Q: The target is an FCP1 homology domain-containing protein from Candidatus Paceibacterota.

Target sequence: MAPLILFDIDDTIINTQLLKRLQVKTMALATDSPIAQIEKFRLEYLNNLESGSDFSTDDYLQKLGKKFQVPFVELKEAFWHPRNFELCLFPEVRDVLATLRHEKYSLGLFSEGYQDFQEHKLRVNGLLEFFDSNQRHILRRKLNPTVIESLPKGTIIIDDKQSVIEYLEQFPHIVALRIVRDPQQAKELLTSRYTLLDLRELIPLLGNINYS

Starting minibinder: SRRRRRREFREEYRELSERLPSLMERYEDLVENGDDDDEEDIKIIKKNLEIIKEGLKRLKKAIDDDDLDIELVERLIWYILLAIYYINPIFVI

This is the structural model for those sequences.
């Protein structure tokens, strides 16, 4: 029986470090303001959040519009415009997901943030339908024992954050796999065989897991 | 066949190396013609160009190694491509 595979979205499927940069540049253009001022506003907004997963696009864009005197509707249209999200899809993701679906794996999501915005990242790229509708775990706080304990035995969870992988180690029915997308971290891991540097590496790894 | 794989990797190295000059030209143009608002983009692009250059050096060495480590070579190719994919959108926006 092929296991359920749950993917994080940010810095696993979508290059969120790049997306954040493109978002700042897009808002600077939309407000006719220096990029540095938009960067400062974003950092101040983020510093007031308990967690980055609490980032509300509507709240952020309403406050940005008030500060820079631009209508919220114009900012929302620019912020949600598909272009930046399309530019931020990691290049191997579509082909890997298609291969896994062809090989009859059940695919899902294990991600933090608001559902509408997180799904937008996938929908714009035509990827949302790869993930079973009953396995799209998009939560404000995903490291929740009740949710994790409810997952089937042998569920694979892929995440870029070491802290997430370490937390998941306490659940013996979960296989946690780290992917490293940050080039600075990746250069120290080029010879490591315990960490993914590209999702294509998942396919041969799954063949070995299914036999053991 | 190891010889076939090495030949394929050398072609990939050549193709990646050929992308570097145009990226350097765009970077140099941004440095010369950019303003204070481009400062952070310049830093990001410079950092990734250094990653690409160092990656290409390591890639050539890994391909030419008598004991070809296919996994390492593939990871170096992906590492270089990731840096390229990171900076291309920054030039556009």
């Amino acid at each position: 029986m092929a296991p359920l595979i749950l993917f994080d979205i940010d810095d696993t499927i979508i290059n969120t470090q790049l997306l954040k940069r493109l978002q700042v540049k897009t808002m600077a253009l939309a407000t006719d303001s220096p990029i540095a001022q938009i960067e400062k506003f974003r950092l101040e907004y983020l510093n007031n959040l308990e967690s980055g997963s609490d980032f509300s696009t509507d709240d952020y864009l309403q406050k940005l519009g008030k500060k820079f005197q631009v209508p919220f509707v114009e900012l929302k249209e620019a912020f949600w415009h598909p272009r930046n999200f399309e530019l931020c899809l990691f290049p191997e993701v579509r082909d890997v997901l298609a291969t896994l679906r062809h090989e009859k794996y059940s695919l899902g999501l294990f991600s933090e943030g608001y559902q509408d915005f997180q799904e937008h990242k996938l929908r714009v790229n035509g990827l949302l339908e790869f993930f079973d509708s009953n396995q799209r775990h998009i939560l404000r706080r995903k490291l929740n024992p009740t949710v994790i304990e409810s997952l089937p035995k042998g569920t694979i969870i892929i995440d870029d954050k070491q802290s997430v992988i370490e937390y998941l180690e306490q659940f013996p029915h979960i296989v946690a796999l780290r992917i490293v997308r940050d080039p600075q971290q990746a250069k120290e891991l080029l010879t490591s065989r315990y960490t993914l540097l590209d999702l294509r590496e998942l396919i041969p790894l799954l063949g070995n897991i299914n036999y053991s | 066949s190891r010889r076939r794989r090495r030949r394929e990797f050398r072609e990939e190295y050549r193709e990646l190396s050929e992308r570097l000059p145009s990226l350097m030209e765009r970077y140099e143009d941004l440095v010369e013609n950019g303003d204070d608002d481009d400062e952070e983009d310049i830093k990001i692009i410079k950092k990734n160009l250094e990653i690409i250059k160092e990656g290409l050096k390591r890639l050539k060495k890994a391909i030419d190694d008598d004991d070809l480590d296919i996994e390492l070579v593939e990871r170096l190719i992906w590492y270089i491509l990731l840096a390229i994919y990171y900076i291309n959108p920054i030039f556009v926006i």

All structures and binding changes here are computed predictions, not laboratory measurements.

Suppose W78Y and Y79F are introduced into the binder. What happens to its binding?

A: It likely improves, so this becomes the working design. In helix 3, the smaller Tyr78 keeps tryptophan's contacts with target Asp198, Arg200 and Glu201. Phe79 still meets target Pro183, Ala186 and Lys187, and adds Leu190. Dropping the hydroxyl may suit that largely nonpolar patch, but neither substitution can be credited alone.

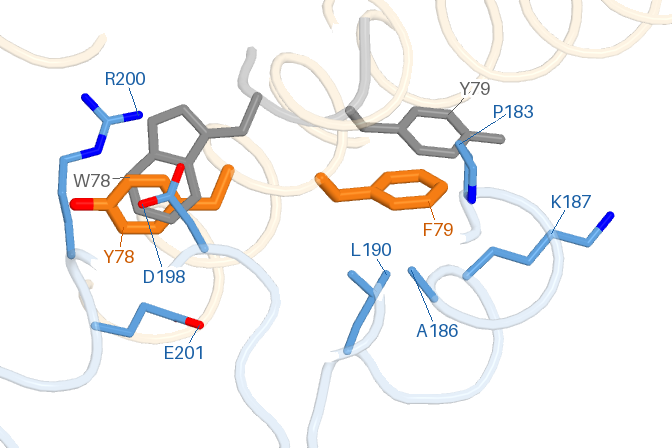
W78Y and Y79F near target Pro183, Leu190, Asp198 and Glu201, with old side chains gray, new ones orange and target residues blue. In every panel, a dashed line is a polar contact in that particular model; a bond that most other predictions lack is treated as absent in the text.

Q: Does the Y13G variant lose affinity for the target?

A: Yes, predicted affinity falls. Neither residue makes steady target contact from this spot in helix 1. Glycine favors helices poorly and removes bulk, so it may unsettle the binder's fold.

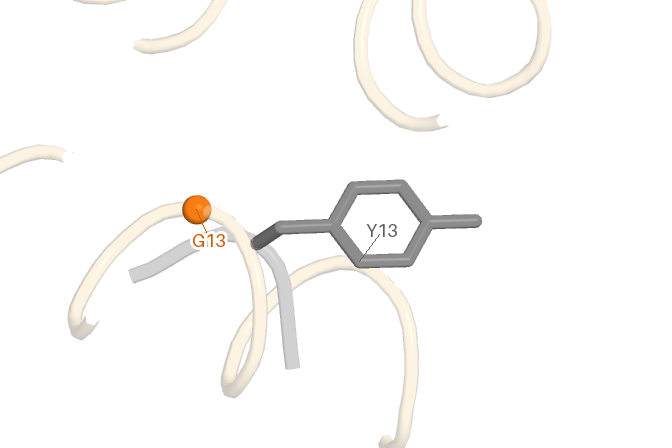
Y13G, with no target residue close enough to draw.

Q: Is F79I worth synthesizing if my goal is tighter binding?

A: Likely yes: predicted binding improves, and it joins the working design. Ile79 gives up target Pro183 but stays against Ala186, Lys187 and Leu190. A compact, branched side chain may fit there better than a ring.

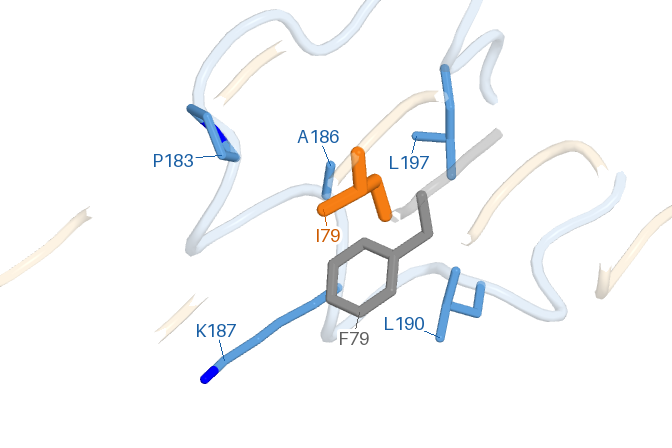
F79I beside target Pro183, Ala186, Lys187 and Leu190.

Q: Do D41E and L81F leave binding intact?

A: No, they are predicted to impair it. In helix 2, Glu41 keeps the salt bridges to target Arg21 and Lys25 but loses packing against Lys25, while nearby binder Asp37 loses its hydrogen bonds to the target backbone. Phe81 touches target Pro91 as leucine does. The longer acid may shift helix 2, though either substitution could be responsible.

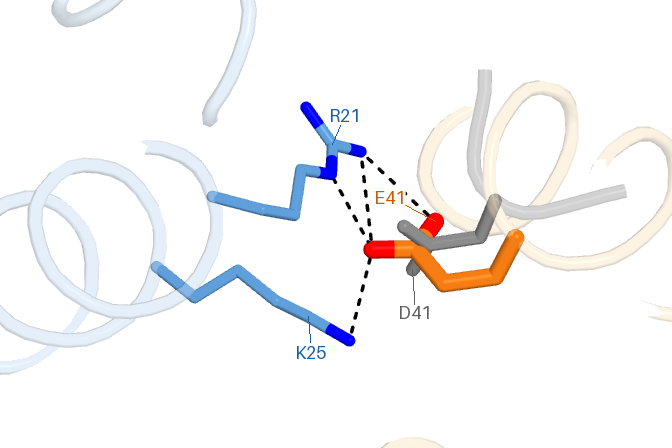
D41E with target Arg21 and Lys25.

Q: Should I prioritize L76I when choosing which binders to make?

A: There is no particular reason to; modelled binding is about the same. Both isomers rest against target Leu190 from helix 3, so the working design keeps Leu76.

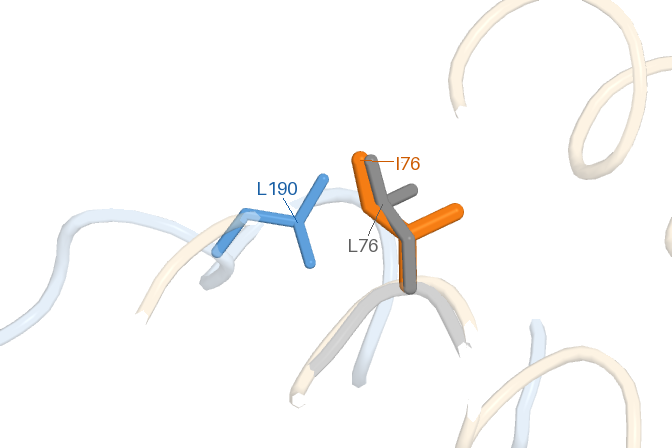
L76I next to target Leu190.

Q: Good or bad for binding: Y13G, now on the design carrying Ile79?

A: Very bad, by prediction. Position 13 still has no steady target contact, yet binder Asp37 loses its hold on target Pro34 and Ile35. A disturbed fold is again plausible, but the contacts don't explain the larger penalty.

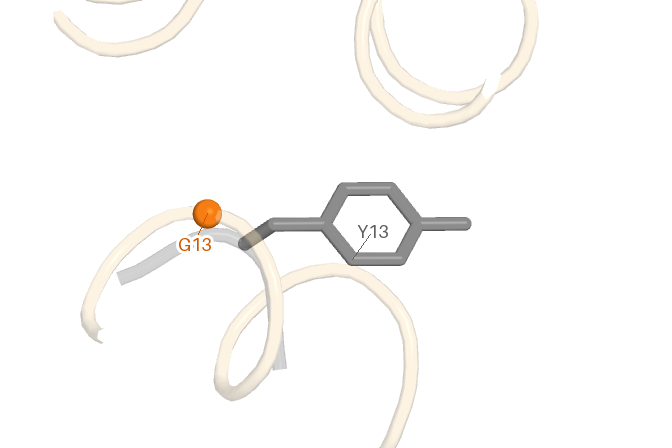
Y13G, with the old binder laid onto the new pose and no target residue nearby.

Q: What happens if E54Y and Y86H go in together?

A: Probably little change, and neither is kept. In helix 2, Tyr54 replaces a salt bridge to target Lys187 with packing. In helix 3, His86 retains target Pro183 and the hydrogen bond to Arg181's backbone, but loses Asn15. New packing by binder Arg75 and Tyr78 might offset those losses.

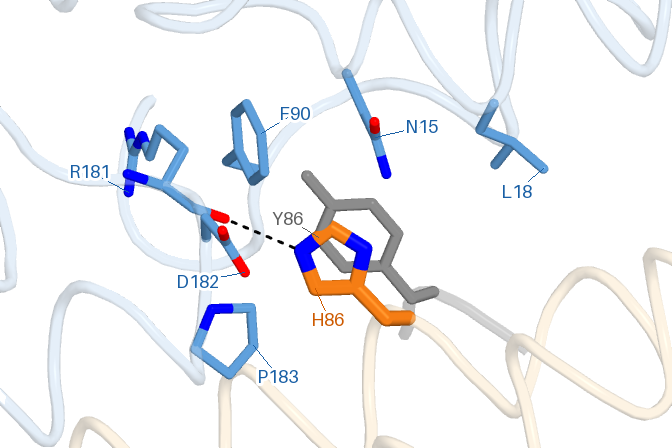
Y86H among target Asn15, Arg181 and Pro183.

Q: Does a variant with R75V and L82I lose affinity?

A: Yes, the predicted loss is large. In the working design's helix 3, Arg75 hydrogen-bonds to the backbone of target Leu189, Leu190, Ser192 and Thr195, lies against Leu190 and Leu197, and pairs with Glu201. Binder Leu82 contacts target Phe90 and Pro183. Valine cannot supply arginine's polar interactions, but the variant cannot be placed reliably, and this step doesn't separate the substitutions.

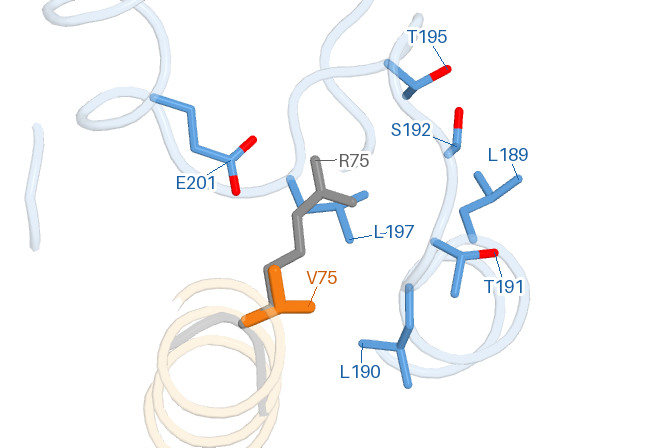
R75V laid onto the earlier design's pose, near target Leu189, Leu190, Ser192, Thr195 and Glu201.

Q: Is E40M with V92Y worth making for tighter binding?

A: Probably not; predicted binding looks unchanged. Met40 in helix 2 leans on target Arg21 as glutamate does, suggesting that contact needs no charge. Position 92, ending helix 3, only grazes target Arg83 with either side chain.

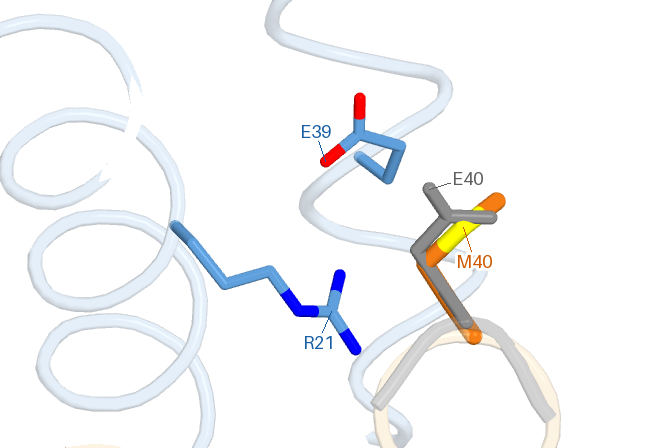
E40M near target Arg21 and Glu39.

Q: Does binding stay intact with R75N and I79Y?

A: No, it is predicted to suffer badly, and no dependable bound arrangement emerges. Asparagine probably cannot span arginine's contacts with the target loop, while tyrosine returns a ring and hydroxyl to the patch by target Ala186 and Leu190. Either could contribute.

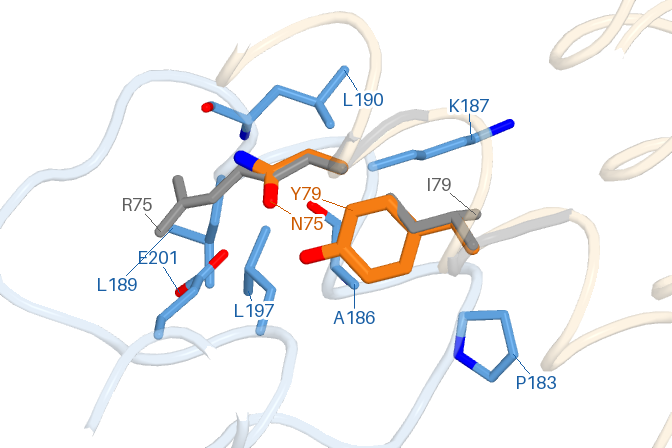
R75N and I79Y laid onto the earlier design's pose, near target Ala186, Leu190 and Glu201.

Q: Does I93L deserve priority?

A: Not especially; computed binding holds about level, and Ile93 stays. At the binder's tail, leucine keeps target Leu22 and Lys25 but lets go of Arg83 and Leu87, so those last contacts appear to add little.

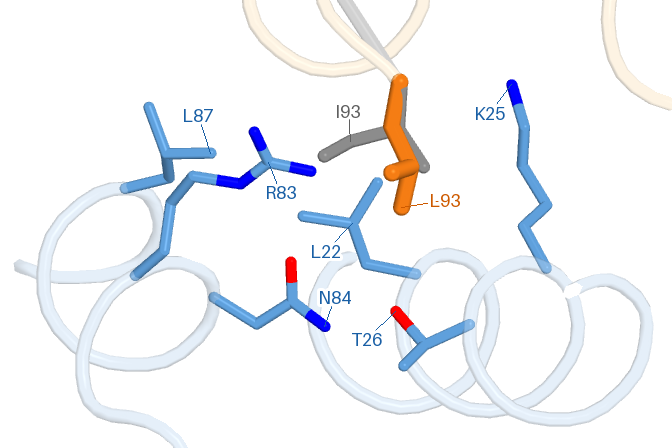
I93L with target Leu22, Lys25, Arg83 and Leu87.

Q: Good or bad: I79F together with I93L?

A: Bad, as modelled. Phe79 gains target Pro183 but loses Leu190, and Leu93 retains only target Leu22. Since I93L alone is neutral and isoleucine outperforms phenylalanine at 79 in the earlier step, I79F is the likelier cause.

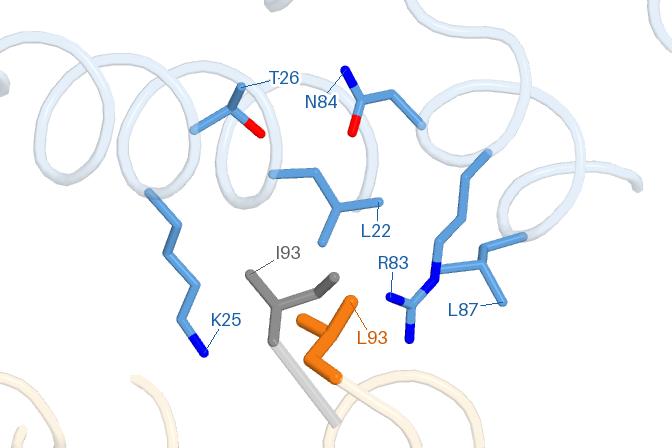
I93L beside target Leu22, Lys25, Thr26 and Leu87.

Q: Suppose the binder carries D41Q and I51H. How does binding respond?

A: It probably weakens. Neutral Gln41 loses the salt bridges to target Arg21 and Lys25 and finds no lasting replacement. His51, also in helix 2, keeps isoleucine's contacts with target Pro183 and Gln184. The missing charge is a plausible cause, though this pair doesn't isolate it.

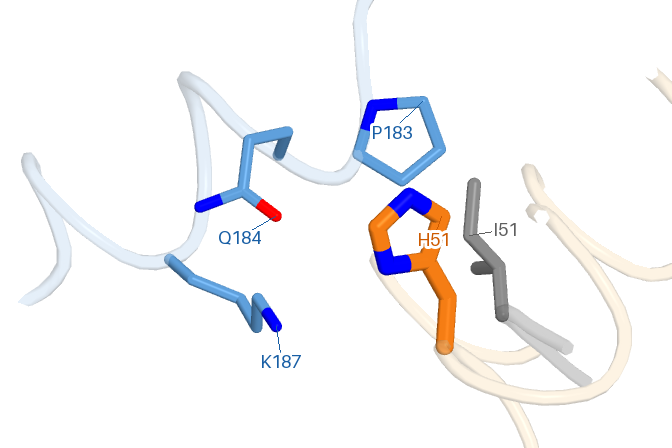
I51H near target Pro183, Gln184 and Lys187.

Q: Does R3E cost any affinity?

A: No, affinity is expected to be preserved. Neither residue steadily touches the target from the start of helix 1, which may be why reversing the charge matters little. The working design keeps Arg3.

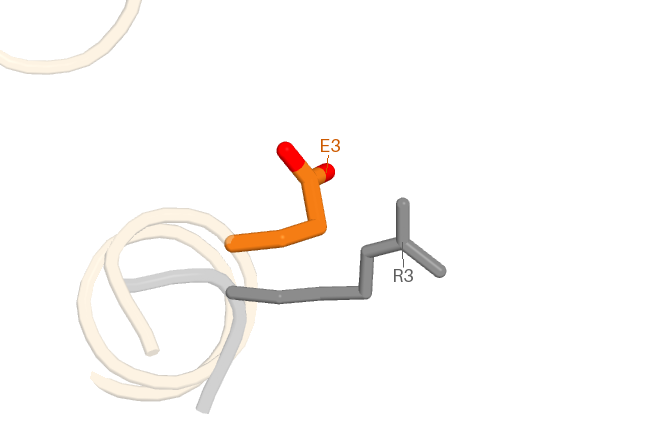
R3E, with no target residue within drawing distance.

Q: Is R75K worth synthesizing?

A: No, it is predicted to bind far worse. Lysine preserves the salt bridge to target Glu201 and the packing against Leu190 and Leu197, but the hydrogen bonds to the loop backbone vanish. Charge alone seems insufficient: arginine's broad guanidinium group can reach a spread of backbone carbonyls that lysine's amine cannot.

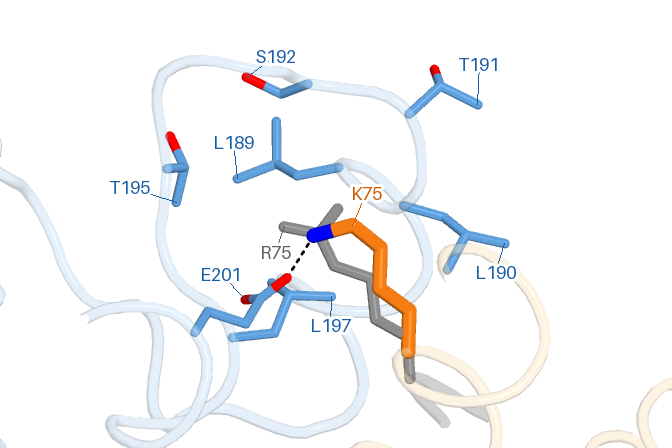
R75K among target Leu189, Leu190, Ser192, Thr195, Leu197 and Glu201.

Q: Does Y85L leave binding intact?

A: Yes, essentially untouched in the prediction. Leucine covers target Pro91 from helix 3 as tyrosine does, so the ring seems dispensable. With no gain, Tyr85 stays.

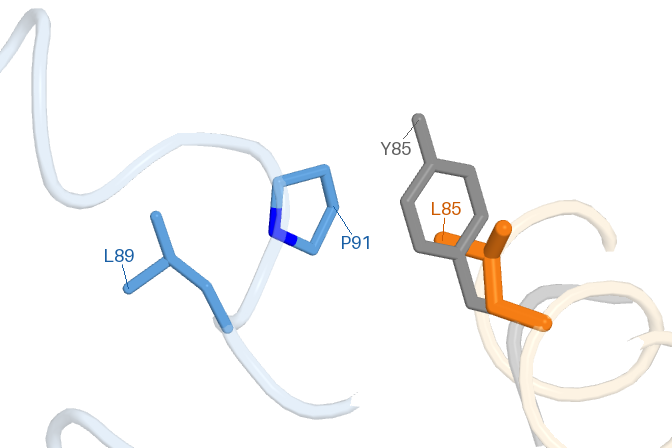
Y85L beside target Leu89 and Pro91.

Q: Should I prioritize R75N on its own?

A: No, predicted binding falls sharply, and the binder has no convincing placement on the target. Short, neutral asparagine presumably forfeits both the backbone hydrogen bonds and the salt bridge to target Glu201. This substitution would suffice to explain the earlier loss alongside I79Y.

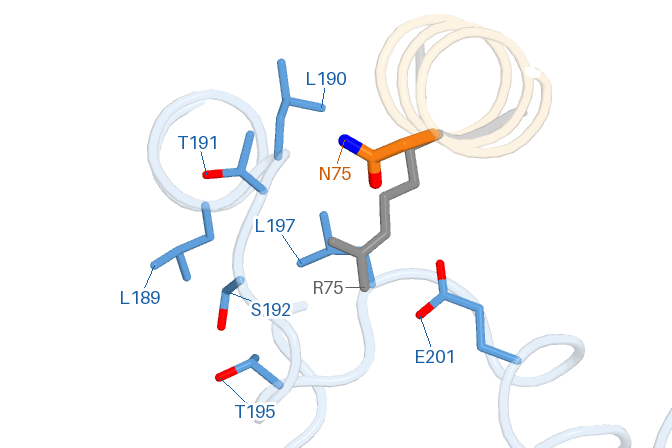
R75N laid onto the earlier design's pose, near target Leu190, Ser192, Thr195 and Glu201.

Q: Good or bad for binding: D41K?

A: Bad, according to the prediction. Aspartate's salt bridges to target Arg21 and Lys25 disappear, and Lys41 makes no stable target contact, plausibly because like charges repel. Binder Glu40 picks up a salt bridge to Arg21, apparently without making up the difference.

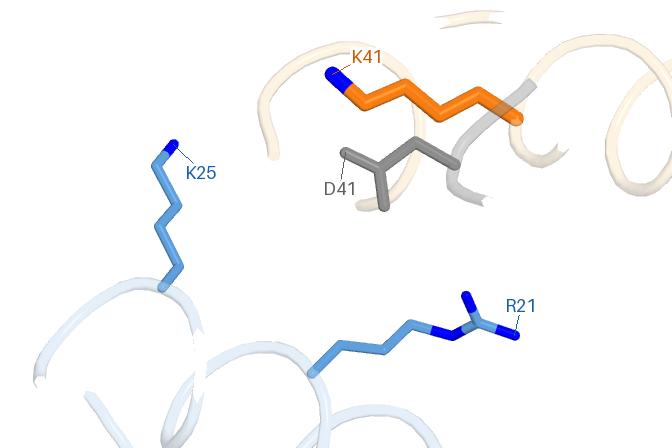
D41K with target Arg21 and Lys25.

Q: Which design comes out best overall?

A: The working design from the third step, carrying W78Y and Y79I relative to the start. It is predicted to bind far better than the starting binder, with a confidently modelled interface.

Final sequence: SRRRRRREFREEYRELSERLPSLMERYEDLVENGDDDDEEDIKIIKKNLEIIKEGLKRLKKAIDDDDLDIELVERLIYIILLAIYYINPIFVI

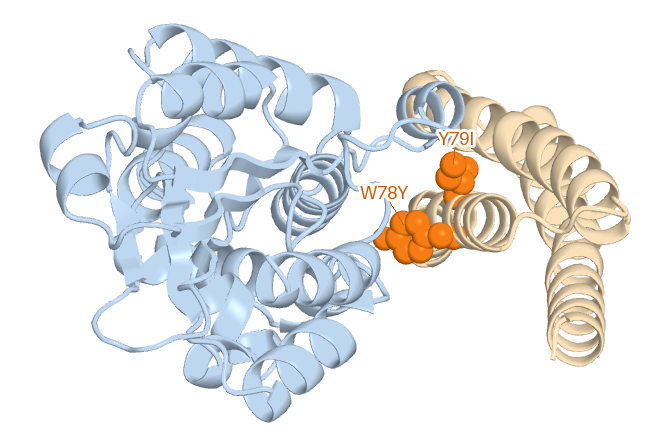
The whole final complex, with the target pale blue, the binder pale orange and the W78Y and Y79I side chains as orange spheres.

Q: What does this target want from a binder?

A: Above all, the predictions favor arginine at binder position 75, bonding to the backbone of the target's Leu189 to Thr195 stretch and pairing with Glu201. At 79 they prefer isoleucine to phenylalanine against target Ala186, Lys187 and Leu190. Binder Tyr78 ends up packing against target Pro91 and Leu197 and hydrogen-bonding to Glu92 and Arg181, although its benefit is never isolated. On helix 2, they favor a short acid, Asp41, facing target Arg21 and Lys25.

Binder positions 76, 85 and 93 tolerate the hydrophobic swaps tried, without predicted gain. The changes to avoid are replacing Arg75, even with lysine, reversing or probably just removing Asp41's charge, and putting glycine at position 13, even though it lies away from the interface.